The target was a restriction endonuclease from Bacillota, possibly just one domain of it.

Target sequence: MQEEADAEFNHNDFIQQAKSMVEDAIGHLDPWEMQDLVAGILRAMGYQVRVSPKGPDGGVDILAHKDAFGFEKPVVKVQVKHRKDTSSAPEIQQLLGASPMGGSCIFVATGGFKSTAVKVAQQNDVKLIDLPGLADLLTDWYESLPNETKALIPMKKVYVPFK

Starting antibody Fv, numbered sequentially along each chain: VH: EVQLVESGGGLVQPGGSLRLSCATSGYTLKHPHIHWVRQAPGKGLEWVASIDRVLEIKNYNQRFKGRFTISLDKSKRTAYLQMNSLRAEDTAVYYCASEEDRLLLYWGQGTLVTVSS VL: DIQMTQSPSSLSASVGDRVTITCRASQSLSYDSKNYLHWYQQKPGKAPKVLISYGSNLQSGVPSRFSGSGSGTDFTLTISSLQPEDFATYYCQHSLYLPYTFGQGTKVEIK

This is the structural model for those sequences.
């Protein structure tokens, strides 16, 4: 590793700063931009995605499908909560019960989740994504994002030398 | 490079159970989906199930009516296919494959399952 | 589910022959200007190997004598000059939606 006390540049500090900057950039999005970001990431992963025209709180914000048409089962129901407060067990259960019935569920909450919500999600196979997890997904999938999704949070990779 | 290695095949009696493993290495984020595909002796290819290794979303061929379950152990980079209530027609070579952009691009060598009394 | 039918089921050919294999889907595989149809080669005791993706895209490392054409429901795999290593079984497969399905296969044998 590099020298400790006198290093002006620490690779771990740079990595943490970069991740913090990505999280901050995500935090500045409005709720509709947040839905578009999540939808773009899902598209990069190979899902066909439809975002609700009524905005964030129609019960299900995003429908994702493995089929190219976006009309066939199986369906992935996605809820996005872009706020500081933690998400609760009743909110997870609302997603599970939302139309269409059945399918898989993903809950994205930038404020994170209460421990009771985590338990409900584990019991019902709901994928939970918090702000650090979303930032990791964004950076991991960035090069495969649609251009309009990249435009929400413009980023570039840089090479950083190691000693 | 992505590599997949299946294991856990063997001889089992009708009504029995078997768990197949698909150990993965060289995985990149471009390959979020792992699939199981089978091929009965002298027959064609049949898709069985898939799992998203990032989101853990699972999909199944309905022909198997819940007899098969796909799962993932991220710490071991291994996908599993649990097969229950096995029948003679389940005799096949079982492949795991990694998907890139809806294309089953990387395949393991397969593991043989024989269901016979 | 989409049914995939290949023709012929088998054929015999000599080294140097031009070979064509057709694949018909029970519904269109075209969406958003892409054809969700792929071609695989499988040799005995081996896993399938991708030759052609999205109807016509030659995969890296696949010889240029292989080509794919067609759209919608009808697709063709062509081998312009058959080589000894091309004696294998060929499959078409769609990835438009789940379940993914394969054609029954076309076995190419030595005449």

All structures here were computed, and every statement about binding comes from a prediction for the modelled interface rather than a measurement.

## Step 1: heavy Ile57Tyr

Heavy Ile57Tyr was strongly disfavored by the calculation. In the parent sequence, this CDR-H2 isoleucine lay against the target's strand residues Val76, Ser104 and Ile106. With tyrosine, the complex could not be modelled reliably. A long aromatic side chain with a polar tip may have been a poor fit for a surface that suited a compact aliphatic one.

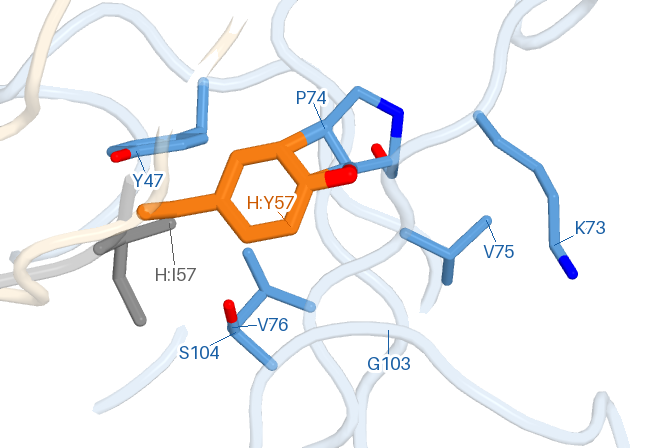
Heavy Ile57Tyr near target Tyr47, Pro74, Val76 and Ser104, with the old side chain in gray, the new one in orange and target residues in blue. The close-ups each come from a single predicted structure, whose polar contacts are dashed; only those that persist from model to model count as bonds in the text.

## Step 2: light Tyr100Asp

Light Tyr100Asp made predicted binding much weaker. The CDR-L3 tyrosine had only grazed target Lys66, and the mutant gave no dependable binding geometry. Although aspartate could in principle pair with a lysine, it is much shorter than tyrosine. The ring may have helped support the surrounding loops, since its marginal target contact hardly explained so large a loss.

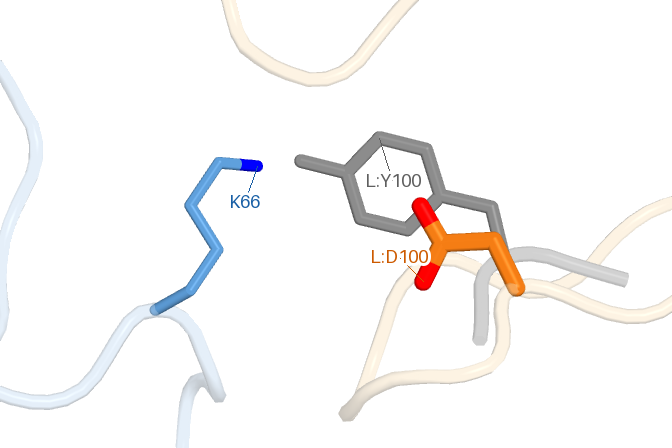
Light Tyr100Asp beside target Lys66.

## Step 3: light Leu96Phe

With light Leu96Phe, predicted binding was essentially unchanged, so the leucine stayed. Both residues made a backbone-to-backbone hydrogen bond from CDR-L3 to target Ala68 and rested against Ala68 and Phe69. That bond needs no particular side chain, and the larger ring found no new partner on this target loop.

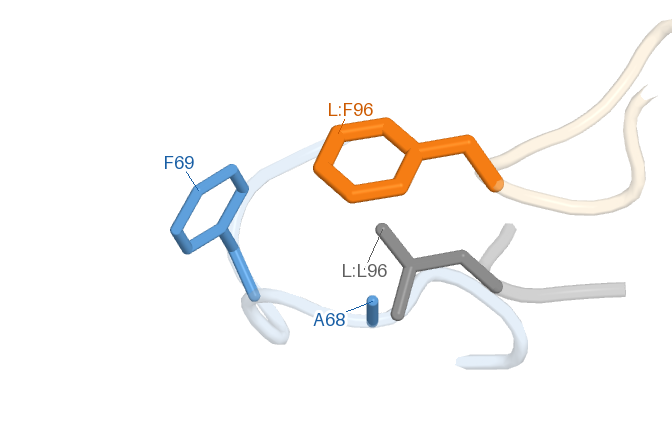
Light Leu96Phe with target Ala68 and Phe69.

## Step 4: light Tyr97Lys

Light Tyr97Lys was strongly favored by the calculation. The CDR-L3 tyrosine had lain against target Asp67 and Glu72. Lysine kept both contacts and added a salt bridge to Glu72, so the likely benefit was a positive charge placed against an acidic stretch of loop.

Other contacts shifted too. Heavy Arg102 gained a hydrogen bond to the backbone of target Asp67 and a contact with Ala68, while heavy His33 lost its bond to the target Met45 backbone and light Leu96 lost its packing against Ala68. This mutant became the parent sequence.

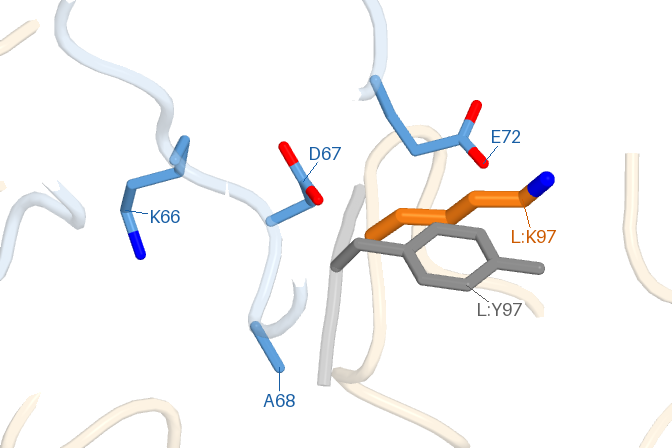
Light Tyr97Lys with target Lys66, Asp67, Ala68 and Glu72.

## Step 5: light Tyr36Asn

Predicted binding fell sharply with light Tyr36Asn. The CDR-L1 tyrosine had leaned on target Ala68, whereas the smaller, polar asparagine held no lasting contact with the target. Heavy Arg102 also lost its hydrogen bond and packing with target Asp67. New contacts from heavy Val54 to target Trp141 and heavy Asn59 to target Pro74 did not compensate. The ring probably helped seat the antibody against the target loop around Ala68.

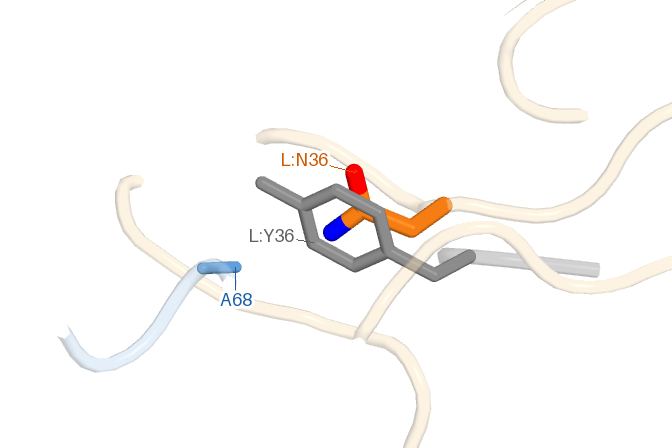
Light Tyr36Asn beside target Ala68.

## Step 6: heavy Glu56Leu + Arg102Tyr

The calculation heavily disfavored heavy Glu56Leu + Arg102Tyr. Glu56 in CDR-H2 had formed a salt bridge with target Lys127. Arg102 in CDR-H3 had hydrogen bonded to the backbone of target Lys66 and Asp67 and touched Asp67 and Ala68, despite sitting near the positive charge of Lys66.

No reliable complex emerged for the double mutant. Leucine cannot form a salt bridge, and tyrosine cannot reproduce arginine's array of hydrogen bond donors, so either mutation or both could have been responsible.

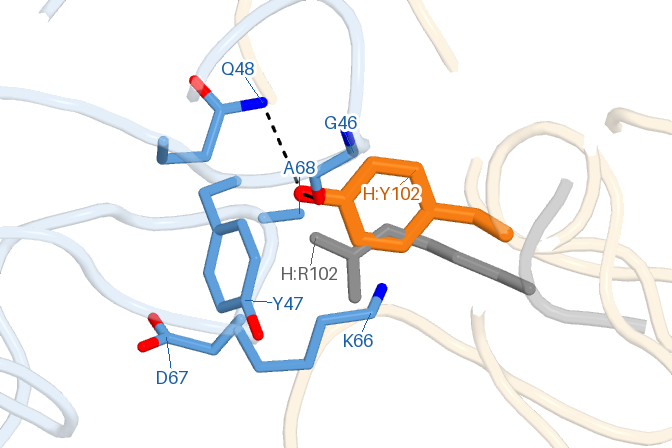
Heavy Arg102Tyr, one of the two mutations, with target Gly46, Tyr47, Lys66, Asp67 and Ala68.

## Step 7: light Leu96Ala

Light Leu96Ala was neither favored nor disfavored by the calculation, and it was not kept. Alanine preserved the backbone hydrogen bond to target Ala68 and the contact with Phe69, while heavy Arg102 picked up a bond to the target Gly46 backbone. Together with the phenylalanine result, this suggested that the main chain mattered more here than side chain size.

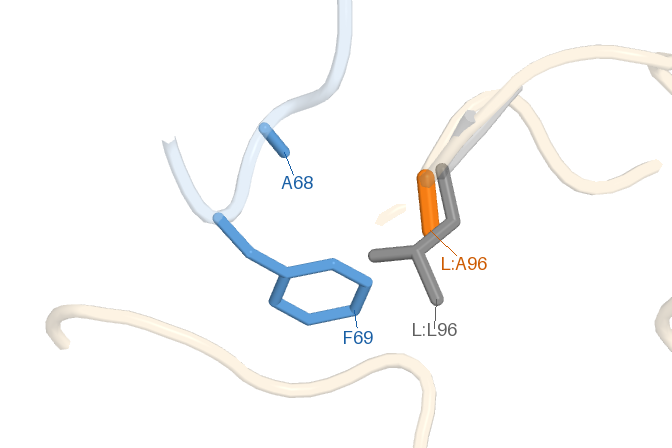
Light Leu96Ala with target Ala68 and Phe69.

## Step 8: heavy Ile57Val

Heavy Ile57Val left predicted binding about where it was, and isoleucine was retained. Valine, one carbon smaller, still touched target Val76 and Ser104 but no longer reached Ile106. Meanwhile, heavy His33 regained its bond to the target Met45 backbone and heavy Asn59 met target Pro74. The site apparently tolerated a small trim of a branched hydrophobic residue far better than enlargement to tyrosine.

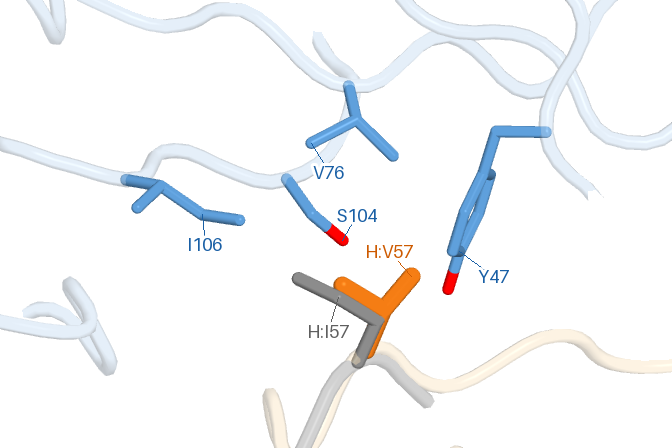
Heavy Ile57Val with target Tyr47, Val76, Ser104 and Ile106.

## Step 9: heavy His33Glu + light Tyr31Glu

Predicted binding was far weaker for heavy His33Glu + light Tyr31Glu. The CDR-H1 histidine had sat against target Tyr47 and Lys66, and the CDR-L1 tyrosine against target Ala68 and Phe69. With both rings replaced by acids, the model could not place the antibody with confidence. Putting carboxylates against largely nonpolar surfaces was plausibly costly, even with Lys66 nearby, but the two effects could not be separated.

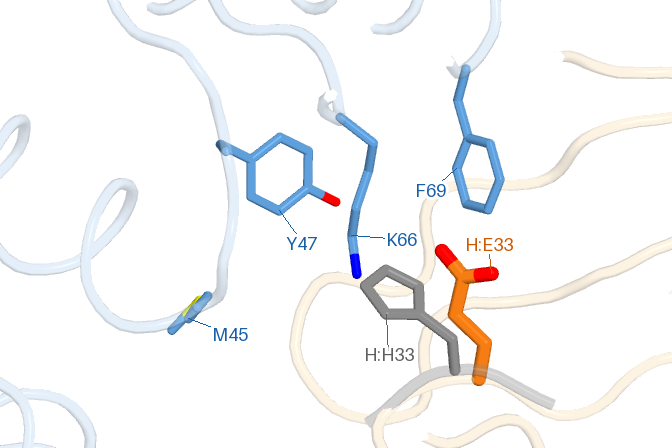
Heavy His33Glu, one of the two mutations, with target Met45, Tyr47, Lys66 and Phe69.

## Step 10: light Leu96Val + Tyr100Arg

Light Leu96Val + Tyr100Arg was disfavored by a wide margin in the calculation. Valine kept the backbone bond to target Ala68 and the contact with Phe69. Tyr100, which in this parent sequence hydrogen bonded to target Lys66, gave way to a positive charge close to that same lysine. Heavy His33 gained bonds to target Lys66 and the Met45 backbone, while heavy Arg102 lost its packing against Asp67 and was no longer near the Lys66 charge.

Given the earlier tolerance at light position 96, the arginine was the likelier cause, though it was never tested alone. Since aspartate had also fared badly, losing the ring may have mattered as much as charge.

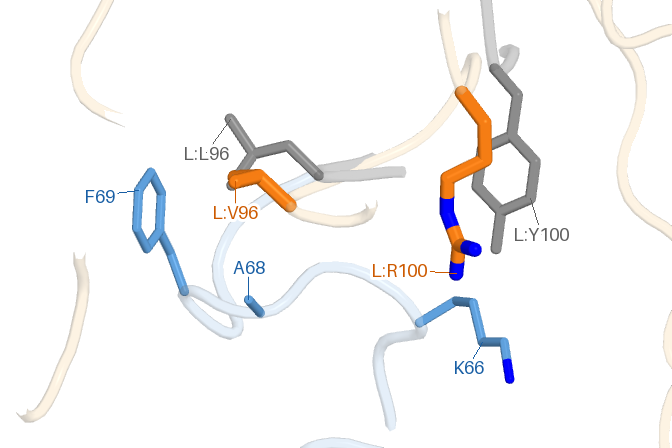
Light Leu96Val + Tyr100Arg with target Lys66, Ala68 and Phe69.

## Step 11: light Tyr36Arg

Light Tyr36Arg gave weaker predicted binding. Arginine failed to maintain the tyrosine's contact with target Ala68 or to find another steady partner. Heavy Arg102 lost its hold on target Asp67 and Ala68 and bonded to the Gly46 backbone instead. Heavy His33 and Asn59 gained contacts with target Met45 and Pro74, respectively, without making up the loss. Length alone, it seemed, could not replace a flat ring here.

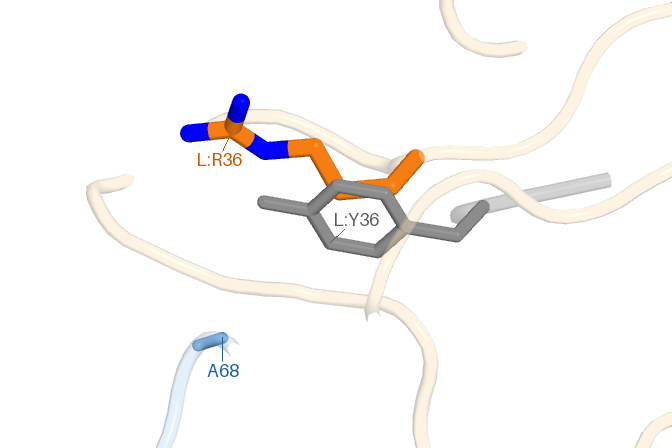
Light Tyr36Arg beside target Ala68.

## Step 12: heavy Pro32Met + Glu56Leu

Heavy Pro32Met + Glu56Leu was disfavored by the calculation. In CDR-H1, methionine kept the proline's contact with target Trp141 and also reached Met45. Leu56, however, gave up the salt bridge to target Lys127 and made no consistent contact in its place. Heavy Leu55 also came off target Tyr47, and heavy Arg102 lost its packing against Asp67. The missing salt bridge was a reasonable suspect, although neither mutation was made on its own.

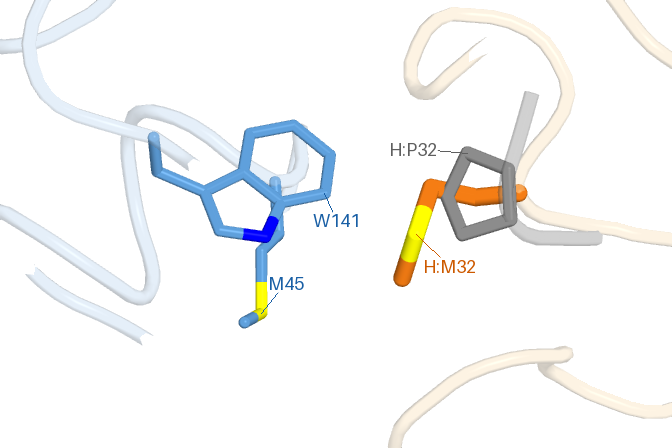
Heavy Pro32Met, one of the two mutations, with target Met45 and Trp141.

## Step 13: heavy Pro32Trp

Heavy Pro32Trp made no appreciable difference to predicted binding, so proline remained. Where proline had touched only target Trp141, tryptophan covered both Met45 and Trp141 and hydrogen bonded to the Met45 backbone. There was evidently room for bulk against these helical residues, but the contacts did not explain why no gain followed.

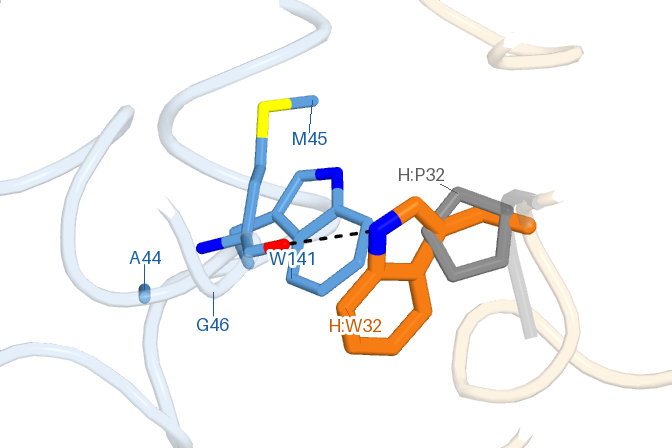
Heavy Pro32Trp with target Ala44, Met45, Gly46 and Trp141.

## Step 14: heavy His33Phe + Val54Ile

Predicted binding was stronger with heavy His33Phe + Val54Ile. Phenylalanine kept the histidine's contacts with target Tyr47 and Lys66 while offering a less polar ring. In CDR-H2, valine had touched target Met45, and the longer isoleucine reached Trp141 as well. Heavy Asn59 also gained a contact with target Pro74.

Both mutations plausibly improved hydrophobic packing, but neither could be credited individually. The pair joined light Tyr97Lys in the parent sequence.

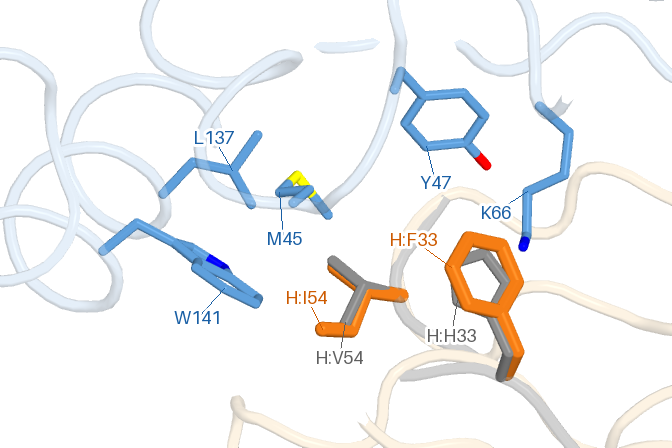
Heavy His33Phe + Val54Ile with target Met45, Tyr47, Lys66, Leu137 and Trp141.

## Step 15: heavy Phe33Leu

The calculation was indifferent to heavy Phe33Leu, and phenylalanine was kept. Leucine still lay against target Lys66 but lost the contact with Tyr47, and light Tyr100 lost its hydrogen bond to Lys66. Neither interaction therefore seemed essential, and a nonaromatic hydrophobic residue could serve at heavy position 33.

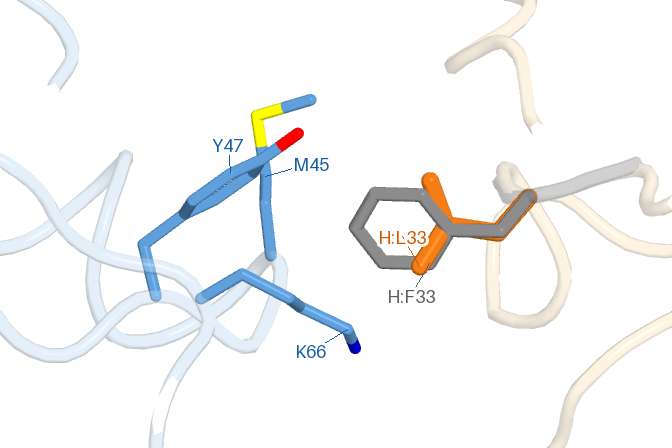
Heavy Phe33Leu with target Met45, Tyr47 and Lys66.

## Step 16: light Tyr36Ile

Light Tyr36Ile weakened predicted binding. Tyrosine had rested firmly against target Ala68, which isoleucine only brushed. With polar, charged and aliphatic replacements all disfavored, the position appeared to depend on the reach and shape of tyrosine rather than on hydrophobicity alone.

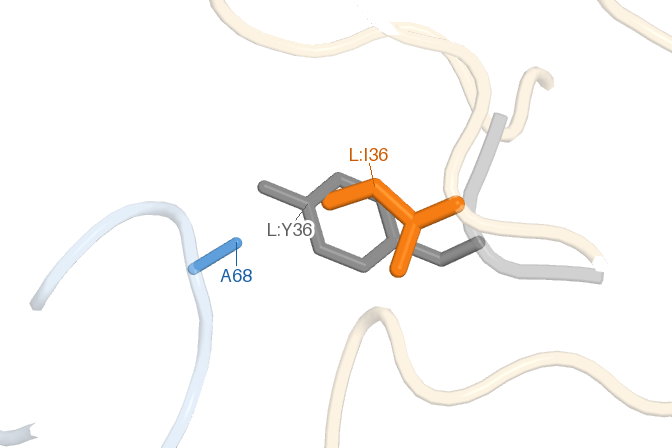
Light Tyr36Ile beside target Ala68.

## Step 17: heavy Asp52Asn

Heavy Asp52Asn was favored by the calculation and was carried into the parent sequence. Both residues hydrogen bonded from CDR-H2 to target Tyr47, and the only other difference was that heavy Leu55 lost its contact with that tyrosine. The contacts alone did not account for the gain. One possibility is that a neutral amide kept the bond while avoiding the cost of partly burying a charge.

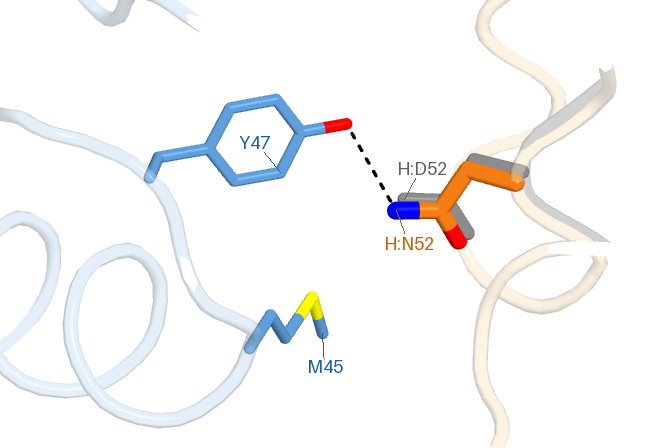
Heavy Asp52Asn with target Met45 and Tyr47.

## The final design

The best design combined light Tyr97Lys with heavy His33Phe + Asp52Asn + Val54Ile. Its interface was modelled with confidence, and its predicted binding was much stronger than that of the starting antibody.

Final sequence: VH: EVQLVESGGGLVQPGGSLRLSCATSGYTLKHPFIHWVRQAPGKGLEWVASINRILEIKNYNQRFKGRFTISLDKSKRTAYLQMNSLRAEDTAVYYCASEEDRLLLYWGQGTLVTVSS VL: DIQMTQSPSSLSASVGDRVTITCRASQSLSYDSKNYLHWYQQKPGKAPKVLISYGSNLQSGVPSRFSGSGSGTDFTLTISSLQPEDFATYYCQHSLKLPYTFGQGTKVEIK

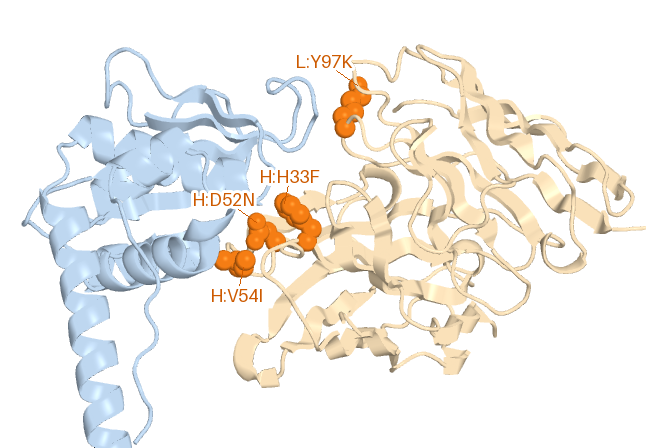
The whole final complex, with the target in pale blue, the antibody in pale orange and side chains that differ from the start as orange spheres.

## What the predictions favored

Along the target loop from Lys66 to Glu72, the predictions favored lysine at light 97, paired with Glu72, which gave the largest gain. They also favored keeping tyrosine at light 36 against Ala68 and at light 100 beside Lys66. Heavy Arg102 bonded to this loop's backbone, heavy Glu99 paired with Lys66, and light Tyr31 covered Ala68 and Phe69, though none was tested alone. Light 96 bonded through its main chain and accepted both small and large nonpolar side chains.

Around target Met45, Tyr47 and Trp141, the preference was for hydrophobic packing, with phenylalanine or leucine at heavy 33 alongside isoleucine at heavy 54, and a neutral hydrogen bonding partner at heavy 52. Extra bulk at heavy 32 brought no benefit. The strand surface at target Val76, Ser104 and Ile106 suited isoleucine or valine at heavy 57, while heavy Glu56 and Lys58 complemented target Lys127 and Asp125.

The predictions argued against tyrosine at heavy 57, against replacing light Tyr36, and against charged residues at light 100. They also disfavored the combinations that removed heavy Glu56 or Arg102, or put acids at heavy 33 and light 31.